Substitutions in a minibinder against an acyl carrier protein

The starting design is a 74-residue helical minibinder against an acyl carrier protein from a Rhodospirillaceae bacterium. All structures and binding effects here are model predictions, and experiments might show otherwise.

Target sequence: MTPTETISVMSLKKLTDLFRETFEDESLVLRPDLTARDVEKWDSFNHISLVIGIETIFDITLTTKEISAMGNVGDLIACLQGKDIDIAWGKDRF

Starting binder: SIFFKAVKKIKKAKRKKLRGNNPEGIEGLKQLIEYAKKRDAEGKNELLRIIFDSLIREGYYLEEDVYRIFLENQ

Co-folded model of the target and the binder:
Amino acid sequence: MTPTETISVMSLKKLTDLFRETFEDESLVLRPDLTARDVEKWDSFNHISLVIGIETIFDITLTTKEISAMGNVGDLIACLQGKDIDIAWGKDRF
Amino acid sequence: SIFFKAVKKIKKAKRKKLRGNNPEGIEGLKQLIEYAKKRDAEGKNELLRIIFDSLIREGYYLEEDVYRIFLENQ
């Protein structure tokens, strides 16, 4: 496993752990089409909490427009990639 | 971080009791206010308002409690 591959795996794990804690669901698995409608506890406060958590974990800043505009996890990961965060979906499909 | 600890206290207080001056919920809100004020001082002065609105909307706190705790921490 290369250093780059290790960083990408750890970034996705960090994001997954944040989601699980934020939405109080230790079984939650991220997927590109996951939306707030798929997660019962994804309310407006938890949305803000999630975004701030992301800023903290990845040491980035998101605008208020970006905070309000995230529609699914795929959009989120694309946004992070646009800010040069080394994060990617796993290549493994079970 | 102080942000994650604050959110944990707020959620724990919501599961227990929202209206009874829950000490853990008060401490969580205080910590979140301090975090948001620091963020707003470094940029746009909007995060605190957004957080208050969401906490009230989602039923974590009554509006009067949010204002009381905010004023007590000036």

The binder's three helices meet a mostly helical target surface. Binder V7, I10, L32, S54, L55 and Y60 gather around target F45, while binder F3, Y35 and L47 touch target I52. Charged and polar residues line the edges. Each mutant is compared with the parent sequence, the best design up to that point. Substitutions are always in the binder.

Helix 1 residue R15 forms a salt bridge with target E24. How does R15K change binding?

Prediction: It boosts binding, and this mutant becomes the parent sequence. K15 has no steady target contact, and the salt bridge from binder K8 to target E21 also disappears. The contacts do not explain the gain.

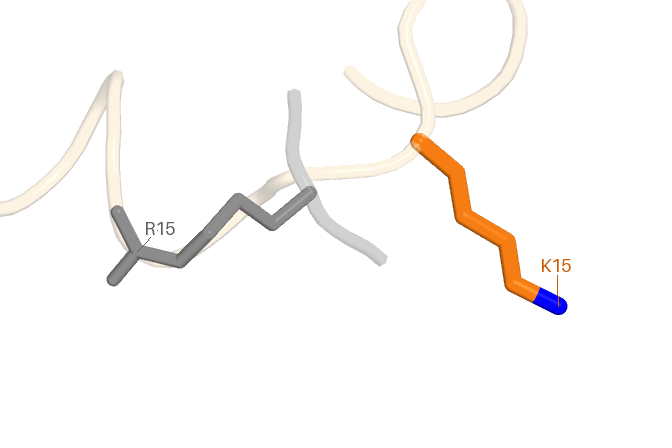
R15K with the old binder laid onto the new pose and no target residue near enough to draw; close-ups show old side chains in gray, new ones in orange and target residues in blue. In every panel, a dashed line is a polar contact in that particular model; the text goes by what most predictions agree on, which may be fewer bonds.

Helix 1 residue F3 rests against target S49 and I52. Does F3L make the binder stickier?

Prediction: No, far less sticky, so the parent stays. L3 keeps only I52. Binder F4 loses target G53 and T56, and binder L47 loses I52, despite new contacts with target E21 and E55. In this pose, the smaller side chain may unsettle neighboring packing.

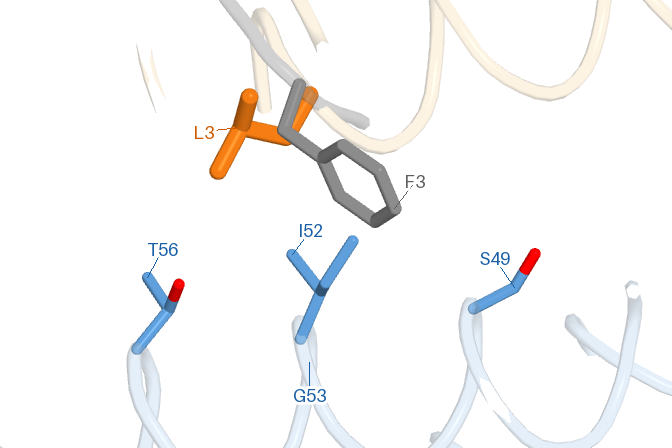
F3L with target S49, I52, G53 and T56.

L47 in helix 3 touches target I52, while loop residue Y60 touches target F45 and hydrogen-bonds to D43. Does L47K+Y60D help the binder stick?

Prediction: No, binding is much worse, and the pair is dropped. No reliable pose emerges. Lysine brings charge to a nonpolar contact and aspartate may repel D43, but their effects cannot be separated.

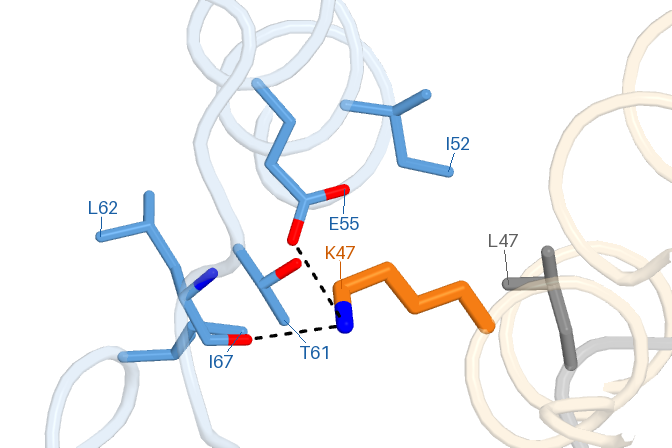
L47K with target I52, E55, T61, L62 and I67.

Y35 in helix 2 lies against target I52. E58 in helix 3 sits near target D43 and hydrogen-bonds to the side chain and backbone of S44. After Y35W+E58R, is binding more or less avid?

Prediction: Much less avid, and neither is kept. The binder's placement becomes uncertain. Tryptophan may be too bulky, or arginine may fail to replace glutamate's hydrogen bonds, even though its charge complements D43.

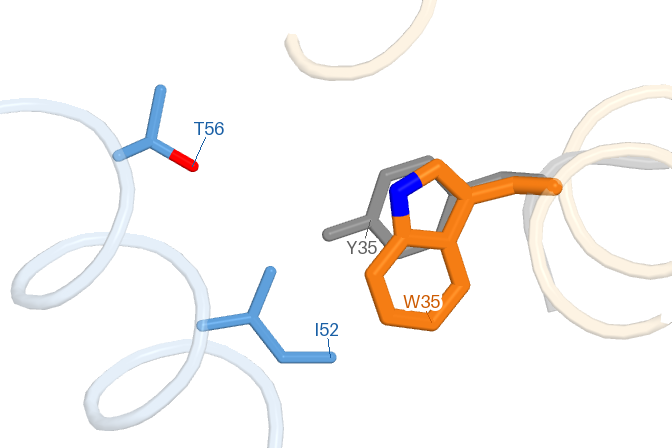
Y35W laid onto the earlier design's pose, with target I52 and T56.

Helix 1 residue F4 nestles among target L18, G53, T56 and I57. Is binding lower or higher after F4Y?

Prediction: Lower, so F4 stays. Y4 retains L18 and G53, touches E21, and hydrogen-bonds to T22 and the S49 backbone, but leaves T56 and I57. Satisfying the hydroxyl apparently costs more in packing than it returns.

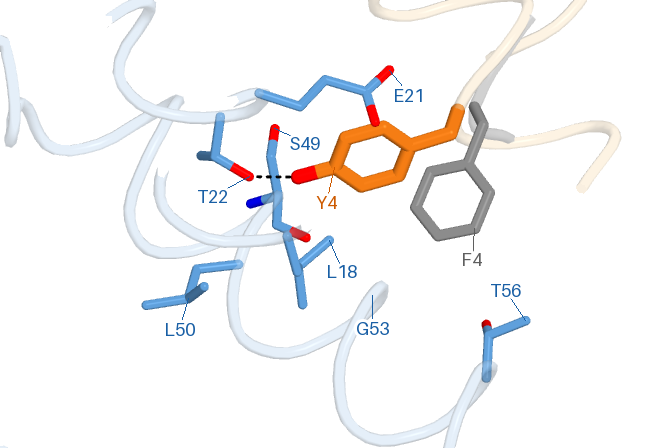
F4Y with target L18, E21, T22, S49, L50, G53 and T56.

Binder E58 hydrogen-bonds to target S44 while sitting beside the like charge of D43. With E58S, is binding tightened or loosened?

Prediction: Greatly loosened, so E58 stays. S58 touches D43 and hydrogen-bonds to the target's F45 backbone, but loses S44. The bonds to S44 probably outweigh any repulsion from D43.

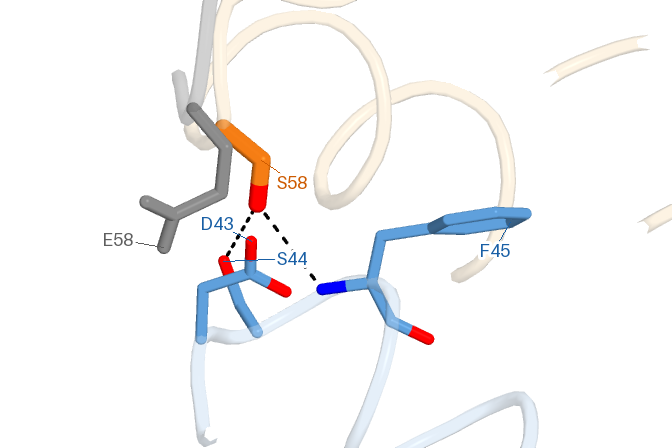
E58S with target D43, S44 and F45.

Helix 3 residue L55 presses against target F45. What does L55N do to binding?

Prediction: It erodes binding severely and is discarded. The model finds no convincing pose. A polar amide probably suits the nonpolar surroundings of F45 poorly, and it may also disturb the binder's core.

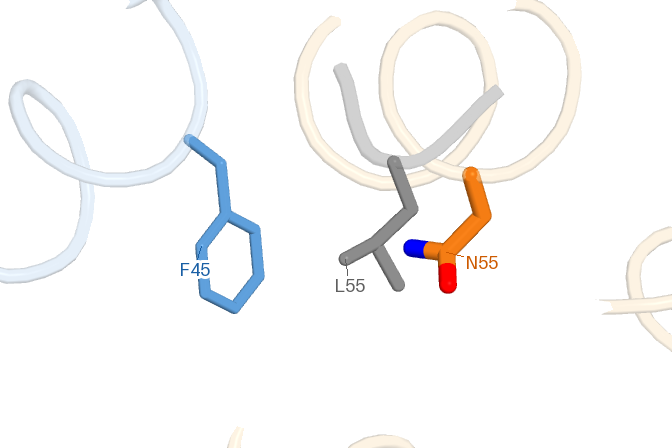
L55N with target F45.

Binder F3 touches target S49 and I52, while G43 in helix 3 has no lasting target contact. Does F3L+G43E make the binder stickier?

Prediction: Yes, stickier, and both substitutions join R15K in the parent sequence. The pose shifts. L3 touches I52, while E43 lies against target T63 and T64 and hydrogen-bonds to the side chain and backbone of T64. Binder K8 regains target E21, K11 reaches F45, and Y35 hydrogen-bonds to E55. Binder L47 leaves I52, and Y60 loses its bond to D43. Since F3L alone fares badly, G43E accounts for the turnaround, probably by adding an anchor. Whether L3 helps in this pose is untested.

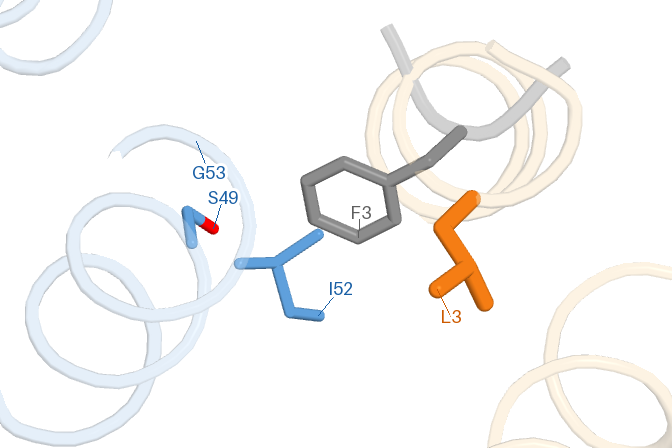
F3L with target S49, I52 and G53.

Helix 3 residue S54 sits against target S44 and F45. Does S54A help the binder stick?

Prediction: No, binding stays roughly where it was, and the parent is retained. A54 touches the same residues, suggesting that the serine hydroxyl adds little.

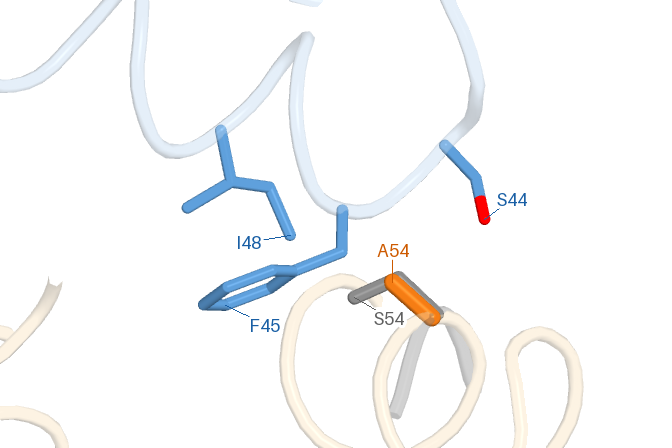
S54A with target S44, F45 and I48.

Binder K15 only grazes target E24, while E58 touches target D43 and F45 and hydrogen-bonds to S44. After K15Y+E58S, is binding more or less avid?

Prediction: Less avid, so the pair is set aside. Y15 makes no steady contact, S58 trades the S44 bonds for one to the F45 backbone, and binder S54 loses F45. The earlier result for E58S makes it the likelier cause, though K15Y is not tested alone.

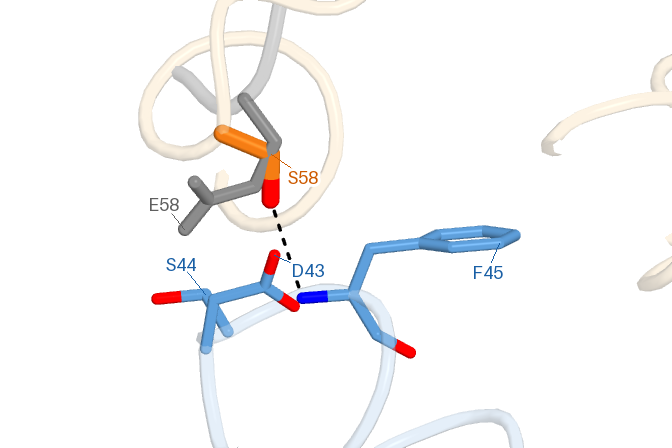
E58S with target D43, S44 and F45.

Helix 1 residue V7 touches target F45 and S49. Is binding lower or higher after V7L?

Prediction: Neither; it is essentially the same, and V7 stays. L7 and binder F4 both reach target I52, but F4 loses L18, binder L32 loses F45, and binder K15 approaches the like-charged target K41. Gains and losses may cancel.

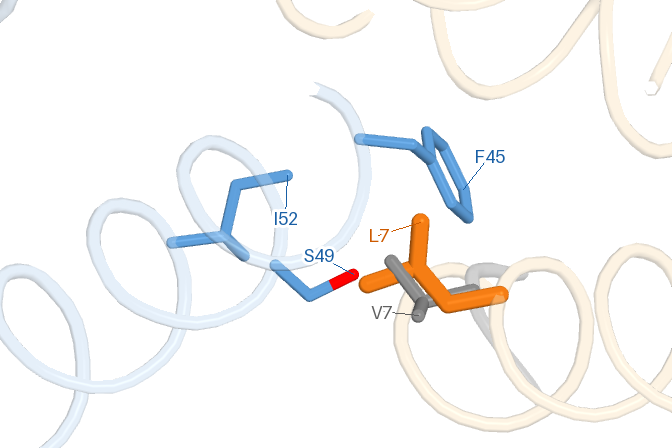
V7L with target F45, S49 and I52.

Helix 3 residue N45 has no steady contact with the target. With N45E, is binding tightened or loosened?

Prediction: Seemingly neither, and the parent stands. E45 also stays clear of the target, which probably explains the lack of effect, although binder F4 gains contact with target E21.

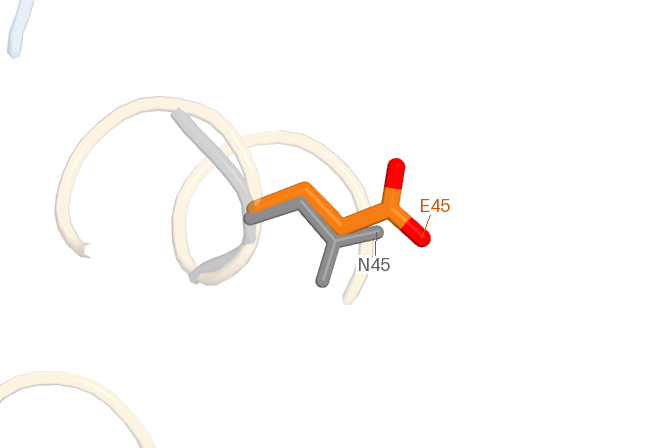
N45E, with no target residue near enough to draw.

Binder E43 touches target T63 and T64 and hydrogen-bonds to T64. How does E43D change binding?

Prediction: It erodes binding, so E43 stays. Aspartate keeps the T64 bonds but loses T63, and a new hydrogen bond from binder R57 to target S44 does not compensate. With the charge unchanged, glutamate's longer reach appears to matter.

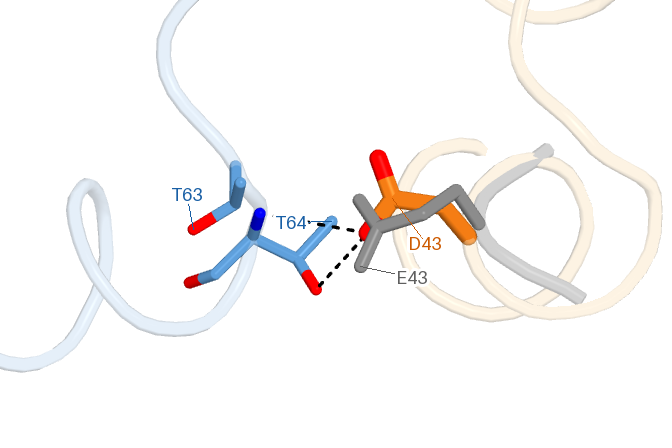
E43D with target T63 and T64.

Binder V7 touches target F45 and S49, and I50 in helix 3 touches target I48 and T64. Does V7L+I50L make the binder stickier?

Prediction: No, about equally sticky, and neither is adopted. L7 again adds I52, while L50 keeps T64 but loses I48. Binder L32 leaves F45, K15 nears target K41, and R57 bonds to target S44. As V7L alone is also neutral, position 50 seems to tolerate either nonpolar shape.

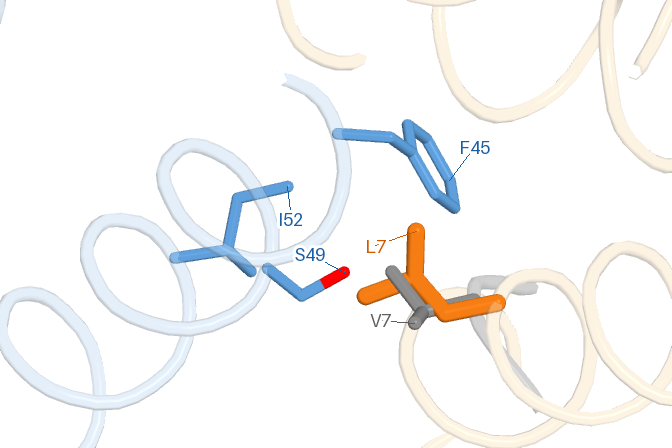
V7L with target F45, S49 and I52.

Binder Y35 now lies against target I52 and E55 and hydrogen-bonds to E55. Does Y35A help the binder stick?

Prediction: No, binding is much worse, so Y35 stays. A35 makes no lasting contact, and binder E43 and L47 lose their packing against target T64. The tyrosine probably supports that neighboring patch as well as its own.

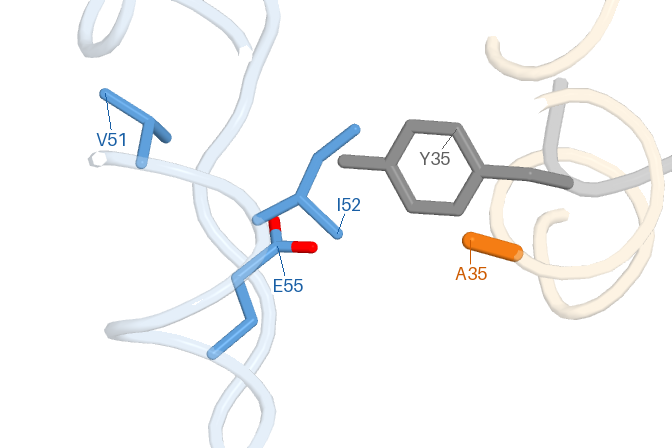
Y35A with target V51, I52 and E55.

Binder E43 spans target T63 and T64, hydrogen-bonding to the latter. After E43A, is binding more or less avid?

Prediction: Less avid, and the parent is kept. A43 merely brushes T64, and binder R39 loses target T61. Alanine favors helices, so the loss suggests that glutamate does more here than replace a flexible glycine.

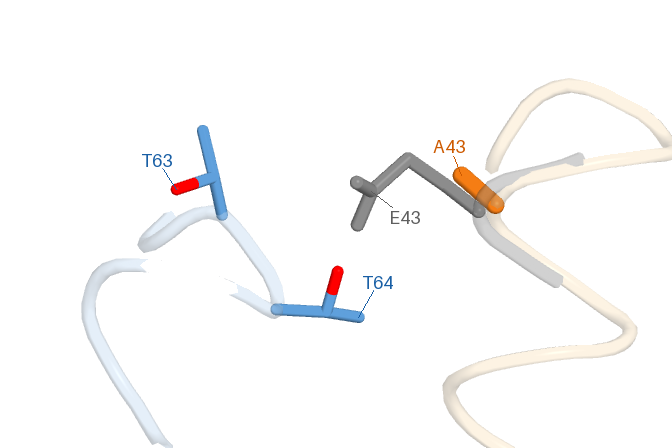
E43A with target T63 and T64.

Helix 2 residue L32 touches target F45, and binder E58 hydrogen-bonds to target S44 beside D43. Is binding lower or higher after L32A+E58R?

Prediction: Far lower, so both are dropped. No dependable pose remains. Alanine may leave a gap beside F45, and arginine cannot accept hydrogen bonds as glutamate does, but either or both could be responsible.

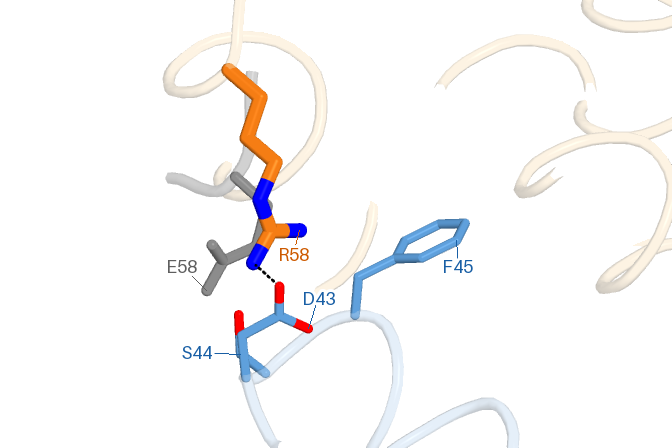
E58R with target D43, S44 and F45.

Binder Y35 contacts target I52 and E55, and binder L55 contacts target F45. With Y35V+L55W, is binding tightened or loosened?

Prediction: Greatly loosened, and the parent stays. The model cannot place the binder with confidence. Valine lacks tyrosine's reach and hydroxyl, while tryptophan may crowd F45; the pair does not show which matters more.

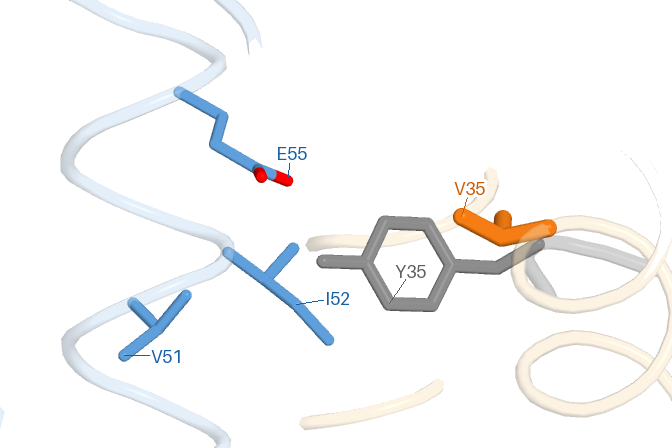
Y35V with target V51, I52 and E55.

The best design overall carries F3L+R15K+G43E. It has a confidently modelled interface and is predicted to bind far better than the starting design.

Final binder: SILFKAVKKIKKAKKKKLRGNNPEGIEGLKQLIEYAKKRDAEEKNELLRIIFDSLIREGYYLEEDVYRIFLENQ

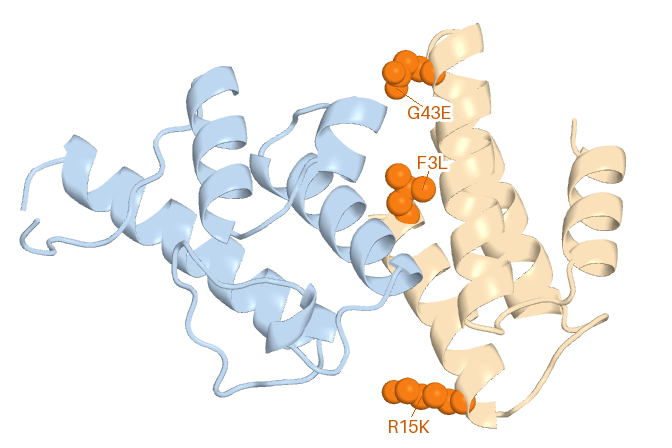
The whole final complex, with the target in pale blue, the binder in pale orange and side chains that differ from the start as orange spheres.

The predictions favor a close, largely nonpolar enclosure for target F45, formed by binder V7, I10, K11, L32, L55 and Y60, with leucine preferred over asparagine at 55. They favor phenylalanine over tyrosine at binder position 4, against target L18, G53 and T56. At 35 they favor tyrosine, whose ring meets target I52 and whose hydroxyl reaches E55.

At the edges, they favor glutamate at binder position 43, long enough to touch target T63 while bonding to T64, and at 58, bonding to target S44 despite nearby D43. Conservative changes at binder positions 7, 50 and 54 are tolerated without predicted gain, as is glutamate at 45. Lysine is favored over arginine at 15, for reasons the contacts leave unclear.

The predictions argue against shortening binder Y35, E43 or E58, and against F3L without the E43 anchor. New charges or large size changes around target F45 and I52 also look risky, though that evidence comes mostly from paired substitutions.